# Reading the interface of a minibinder for YrhB

The target is the uncharacterized protein YrhB from Escherichia coli.

Target sequence: MITYHDAFAKANHYLDDADLPVVITLHGRFSQGWYFCFEAREFLETGDEAARLAGNAPFIIDKDSGEIHSLGTAKPLEEYLQDYEIKKATFGLP

Starting binder sequence: MKFLREYAERAVRSMAESLPESEERDRVLRVAREAIGNEEMSVEEFEREFNRELRKIEDDETRFMLELLMIQLKYFLGYRERQ

Here is the predicted structure of the unmutated complex.
Amino acid sequence: MITYHDAFAKANHYLDDADLPVVITLHGRFSQGWYFCFEAREFLETGDEAARLAGNAPFIIDKDSGEIHSLGTAKPLEEYLQDYEIKKATFGLP
Amino acid sequence: MKFLREYAERAVRSMAESLPESEERDRVLRVAREAIGNEEMSVEEFEREFNRELRKIEDDETRFMLELLMIQLKYFLGYRERQ
């Protein structure tokens, strides 16, 4: 099991691959680890819809494996987290 | 901006759900909720009040997660001040 400090470092490294600066806009703990949402820094600073990221799916970091899993943008975050919890409990995700 | 306020409110709720219950946590989160609802509270006042309560939290991980919340709310409050 990894610490939140380790998870946060992984999240920042994952986000460094973005072509433009991003900011974590939401983070928290769920039963299987931590989740993160993010958005373009320019959008948050200016309010300009043209600066808004598209397809910026939330992601989680699994507390046991330390692996990053991108979720999706088609439904609420809580539903994606619940899906992940169920699949892990049922199938033993890596 | 409507989505930034909703984001800020959700970020506070997410912290309440993510952190162990304690009076110290609740005091920190109350500062955040008051800042969201009080359009006259400046970023500087928010940061000062938030840090005053935050320094009372002994658990390093809890304090670190709440520090990130403070940074996130400063984006909302900063944008609000410029409007």

Every structure and outcome here is a model's prediction, not an experimental result.

## Around target Thr25, Phe8 and Phe43

Step 1. Can you say whether the binder mutations p.Gln72Leu and p.Tyr75Met together raise binding?

Result: They don't; predicted binding is about flat. Leu72 still rests against target Thr25 but cannot make glutamine's hydrogen bond to the target's Ile24 backbone. Met75 keeps target Val23 and loses Glu45, which binder Met1 and Tyr79 now engage, perhaps compensating. The starting sequence remains the working design.

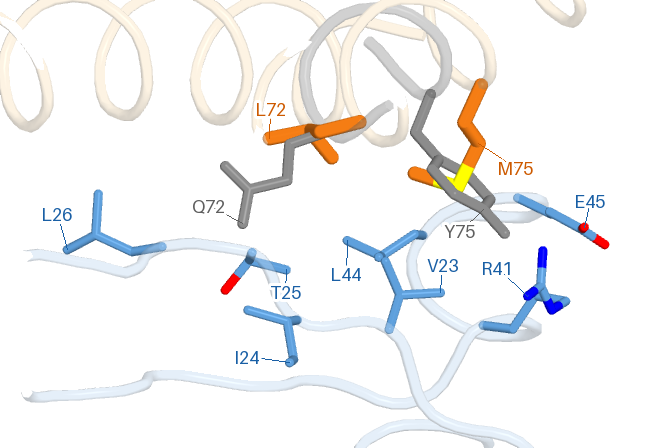
Mutations p.Gln72Leu and p.Tyr75Met, with old side chains gray, new ones orange, and target residues including Val23, Thr25 and Glu45 blue. In every panel, a dashed line is a polar contact in that particular model; some don't hold up in repeat predictions, and the text doesn't count them.

Step 2. Do p.Tyr7Ile and p.Gly78Asp damage the interface?

Result: No, they likely benefit binding, and both enter the working design. Ile7 lies against target Thr25 as tyrosine did, and binder position 78 has no steady target contact before or after. The contacts don't explain the gain, and neither mutation can take sole credit.

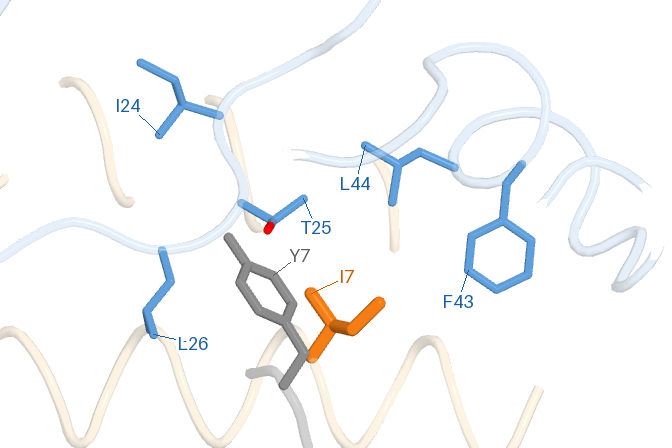
Mutation p.Tyr7Ile near target Thr25, Leu26 and Leu44.

Step 3. With p.Phe3Lys and p.Leu68Met, does the binder become less sticky?

Result: Yes, it is predicted to be less sticky, so neither stays. Lys3 keeps target Phe43 but loses Glu49 and brings a positive charge near target Arg52. Met68 keeps target Phe8 but loses His27. Charge repulsion, lost packing or both may be responsible.

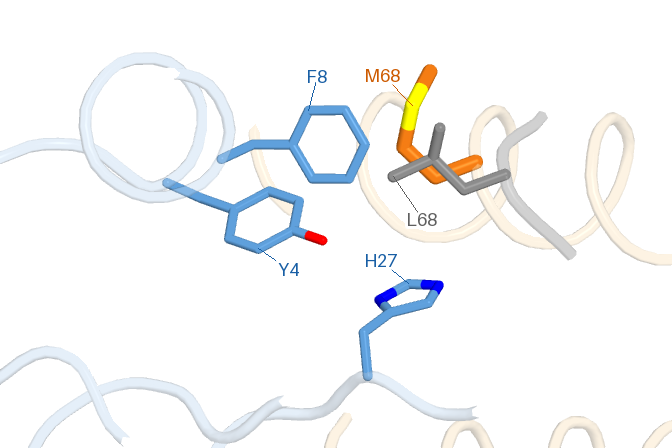
Mutation p.Leu68Met near target Tyr4, Phe8 and His27.

Step 4. Would you keep or drop p.Phe3Tyr with p.Arg82Ser?

Result: Drop them; modelled binding suffers. Tyr3 still meets target Phe43, trading Glu49 for Gly47. The short Ser82 gives up arginine's hydrogen bond to the target's Glu45 backbone. That loss is a plausible cause, though the added hydroxyl on binder residue 3 may also matter.

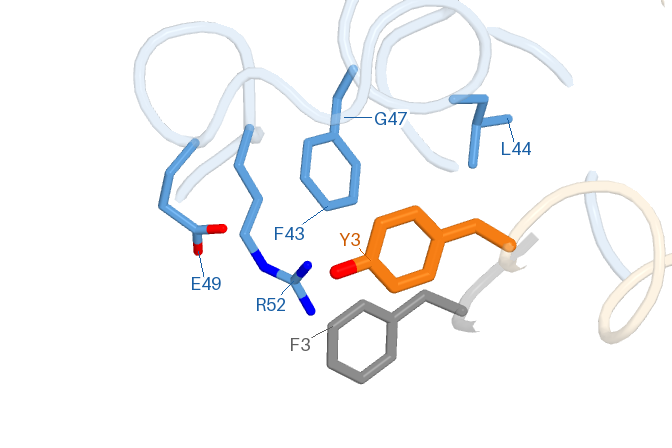
Mutation p.Phe3Tyr near target Phe43, Gly47 and Glu49.

## The target strand from Val23 to His27

Step 5. Is binding preserved in the p.Tyr75Ser variant?

Result: No, predicted binding is greatly reduced, so tyrosine stays. Its ring covers target Val23, Leu44 and Glu45, whereas serine only grazes Leu44. Binder Arg82 also loses its hydrogen bond. Since methionine is tolerated in the first step's pair, this site probably needs nonpolar bulk more than a ring specifically.

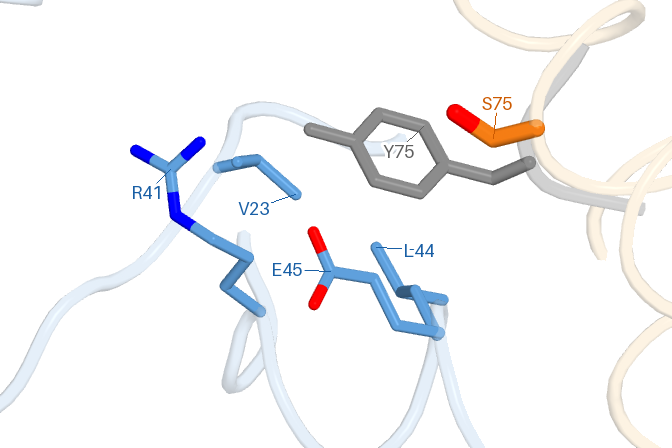
Mutation p.Tyr75Ser near target Val23, Arg41, Leu44 and Glu45.

Step 6. Any binding penalty from p.Met15Val with p.Gln72Asn?

Result: Yes, a predicted penalty, and the pair is set aside. Val15 touches target His27 as methionine did. Asn72, one carbon shorter than glutamine, loses both the hydrogen bond to target Ile24 and the packing against Thr25, suggesting that its amide falls short of the strand.

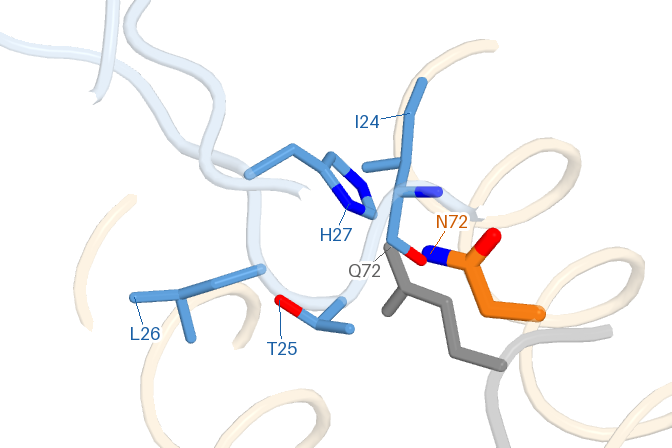
Mutation p.Gln72Asn near target Ile24, Thr25 and His27.

Step 7. Can you say whether p.Met15Val with p.Leu68Gln raises binding?

Result: It does in the prediction, and both join the working design. Val15 retains target His27, while Gln68 lets go of it and keeps target Phe8. Binder Glu61 gains a hydrogen bond to the target's Tyr4 backbone, and binder Gln72 gains packing against target Ile24, so the benefit may be indirect. Val15 also appears in the previous step, which points to Asn72 as the likelier problem there.

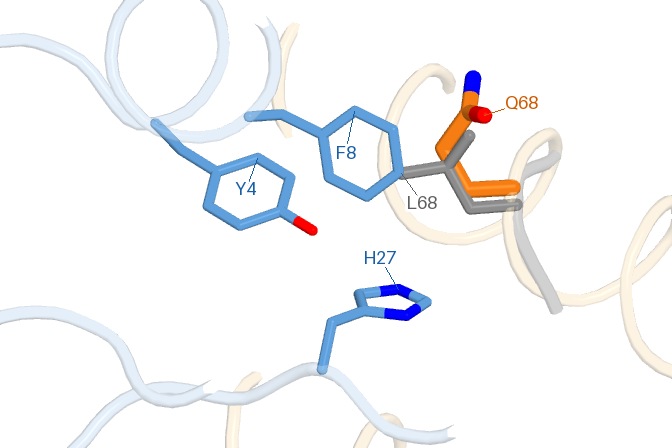
Mutation p.Leu68Gln near target Tyr4, Phe8 and His27.

Step 8. Does p.Gln72Asp damage the interface?

Result: Yes, binding likely suffers badly, and glutamine stays. Gln72 hydrogen-bonds to target His27 and the Ile24 backbone while nestling against Ile24 and Thr25. With aspartate, the binder cannot be placed reliably, so its contacts are unknown. A short, charged group that cannot donate hydrogen bonds is probably costly to bury here.

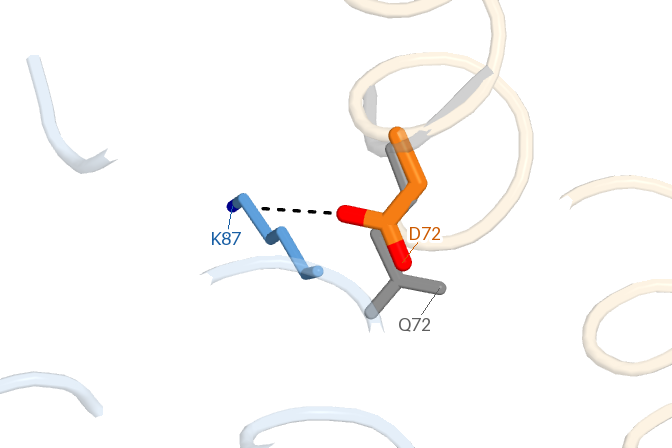
Mutation p.Gln72Asp, with the old binder overlaid on the new pose and target Lys87 drawn.

## Around target Tyr4, Arg29 and Leu44

Step 9. With p.Glu61Val, does the binder become less sticky?

Result: Yes, it is computed to be less sticky, so glutamate stays. Glu61 forms a salt bridge with target Arg29, leans on target Tyr4 and hydrogen-bonds to its backbone. Valine merely brushes these residues and His5, and binder Ser18 loses a hydrogen bond to Arg29. Valine seems too short to engage this patch.

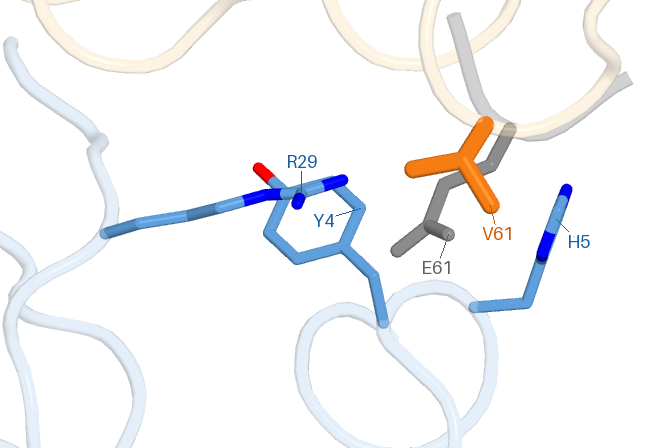
Mutation p.Glu61Val near target Tyr4, His5 and Arg29.

Step 10. Would you keep or drop p.Leu4Phe with p.Ser14Tyr?

Result: Drop them; predicted binding suffers severely, and no dependable pose emerges. In the working design, binder Leu4 sits against target Phe43 and Leu44. Binder Ser14 touches target Leu26 and hydrogen-bonds to Tyr35 and the His27 backbone. Tyrosine may be too large for that niche, though this pair alone cannot show it.

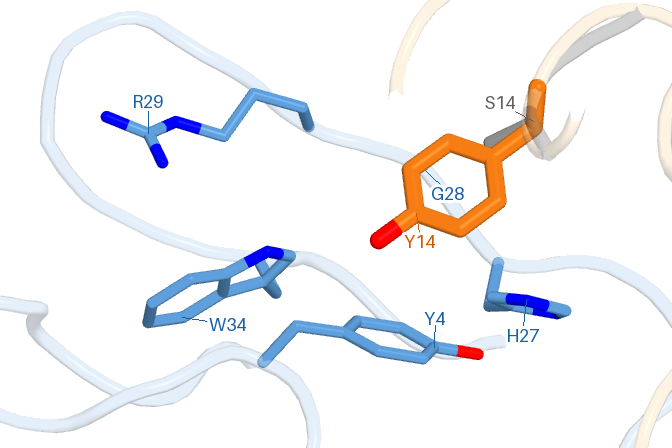
Mutation p.Ser14Tyr, with the old binder overlaid on the new pose and target Tyr4, His27, Arg29 and Trp34 drawn.

Step 11. Is binding preserved with p.Leu4Phe and p.Gln68Asn?

Result: Yes, modelled binding is essentially preserved, and the working design is unchanged. Phe4 keeps target Phe43 and Leu44 and adds Gly47. Asn68 keeps target Phe8 and adds a hydrogen bond to target Tyr4. Packing lost by binder Ile7 and Ser18 may offset these additions. The tolerance of Phe4 here implicates Tyr14 in the previous step.

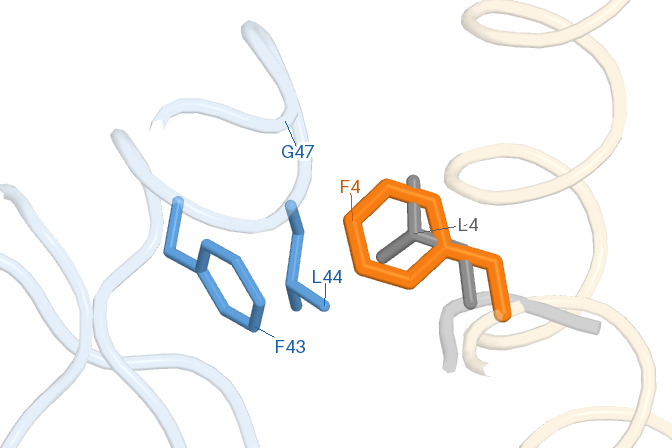
Mutation p.Leu4Phe near target Phe43, Leu44 and Gly47.

Step 12. Any binding penalty from p.Glu61Tyr with p.Gln68Met?

Result: None is predicted, and no bonus either, so neither is adopted. Tyr61 loses the salt bridge to target Arg29 but, unlike valine, still packs against and hydrogen-bonds with target Tyr4, now through its own backbone. Met68 reaches target His27 as well as Phe8. These contacts may make up for the missing charge pair.

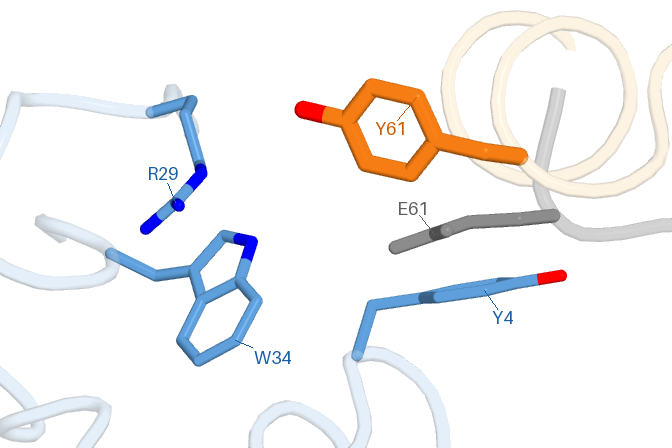
Mutation p.Glu61Tyr near target Tyr4, Arg29 and Trp34.

Step 13. Can you say whether p.Val15Leu with p.Ser18Ile raises binding?

Result: It doesn't; it sharply lowers predicted binding, leaving no trustworthy pose, and both are discarded. Binder Val15 touches target His27, while binder Ser18 fits against target Gly28 and Arg29 and makes two hydrogen bonds with the latter. Because position 15 accommodates methionine and valine, the likelier cause is isoleucine's branched bulk replacing the small, polar serine.

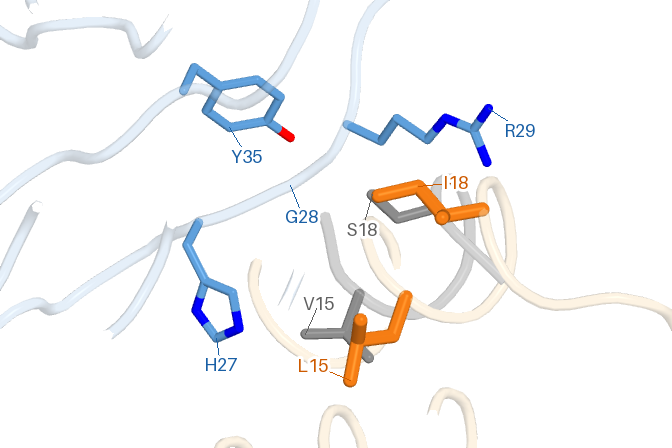
Mutations p.Val15Leu and p.Ser18Ile with target His27, Gly28, Arg29 and Tyr35.

Step 14. Does p.Thr62Asp damage the interface?

Result: No, it likely benefits binding and is kept. Thr62 has no lasting target contact, whereas Asp62 forms a salt bridge with target Arg29, taking over from binder Glu61. Binder Met65 regains target Gly28, although binder Gln72 loses its hydrogen bond to target Ile24. Position 62 may simply present a negative charge to the arginine more favorably.

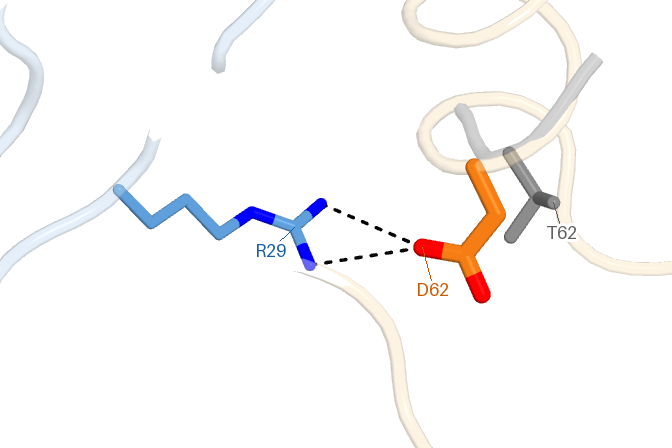
Mutation p.Thr62Asp near target Arg29.

## The whole interface

The best design carries p.Tyr7Ile, p.Met15Val, p.Thr62Asp, p.Leu68Gln and p.Gly78Asp, and is predicted to bind far better than the start.

Final binder sequence: MKFLREIAERAVRSVAESLPESEERDRVLRVAREAIGNEEMSVEEFEREFNRELRKIEDDEDRFMLEQLMIQLKYFLDYRERQ

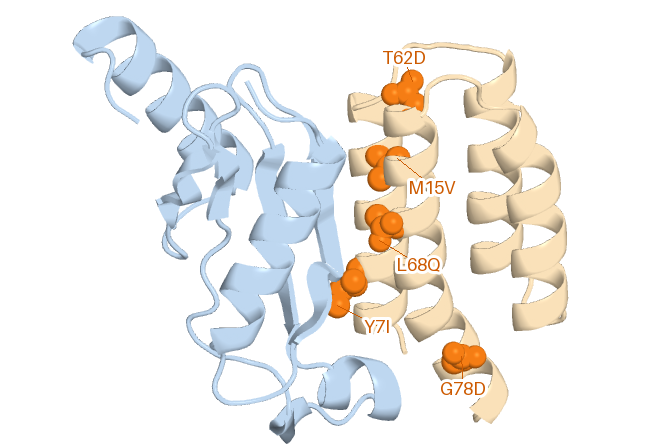
The final complex, with the target pale blue, the binder pale orange and side chains that differ from the start as orange spheres.

On the binder's first helix, the predictions favor small hydrogen-bonding residues at 14 and 18, against the target strand from His27 to Arg29. They also favor phenylalanine at 3 and leucine or phenylalanine at 4 beside target Phe43, with Ile7 and Val15 packing along the strand. All of this evidence comes from paired mutations.

On the fourth helix, they favor aspartate at 62 for target Arg29, a residue at 61 long enough to engage target Tyr4, an uncharged residue at 72 that packs against target Thr25, and bulk at 75 over target Val23. Binder position 68 is more permissive, with every variant touching target Phe8. Binder Phe64, Met65 and Tyr79 supply further packing but are untested.

The predictions argue against serine at binder position 75, aspartate at 72 and valine at 61. Less certainly, they disfavor asparagine at 72, bulky residues at 14 or 18, a positive charge at 3 and the loss of Arg82.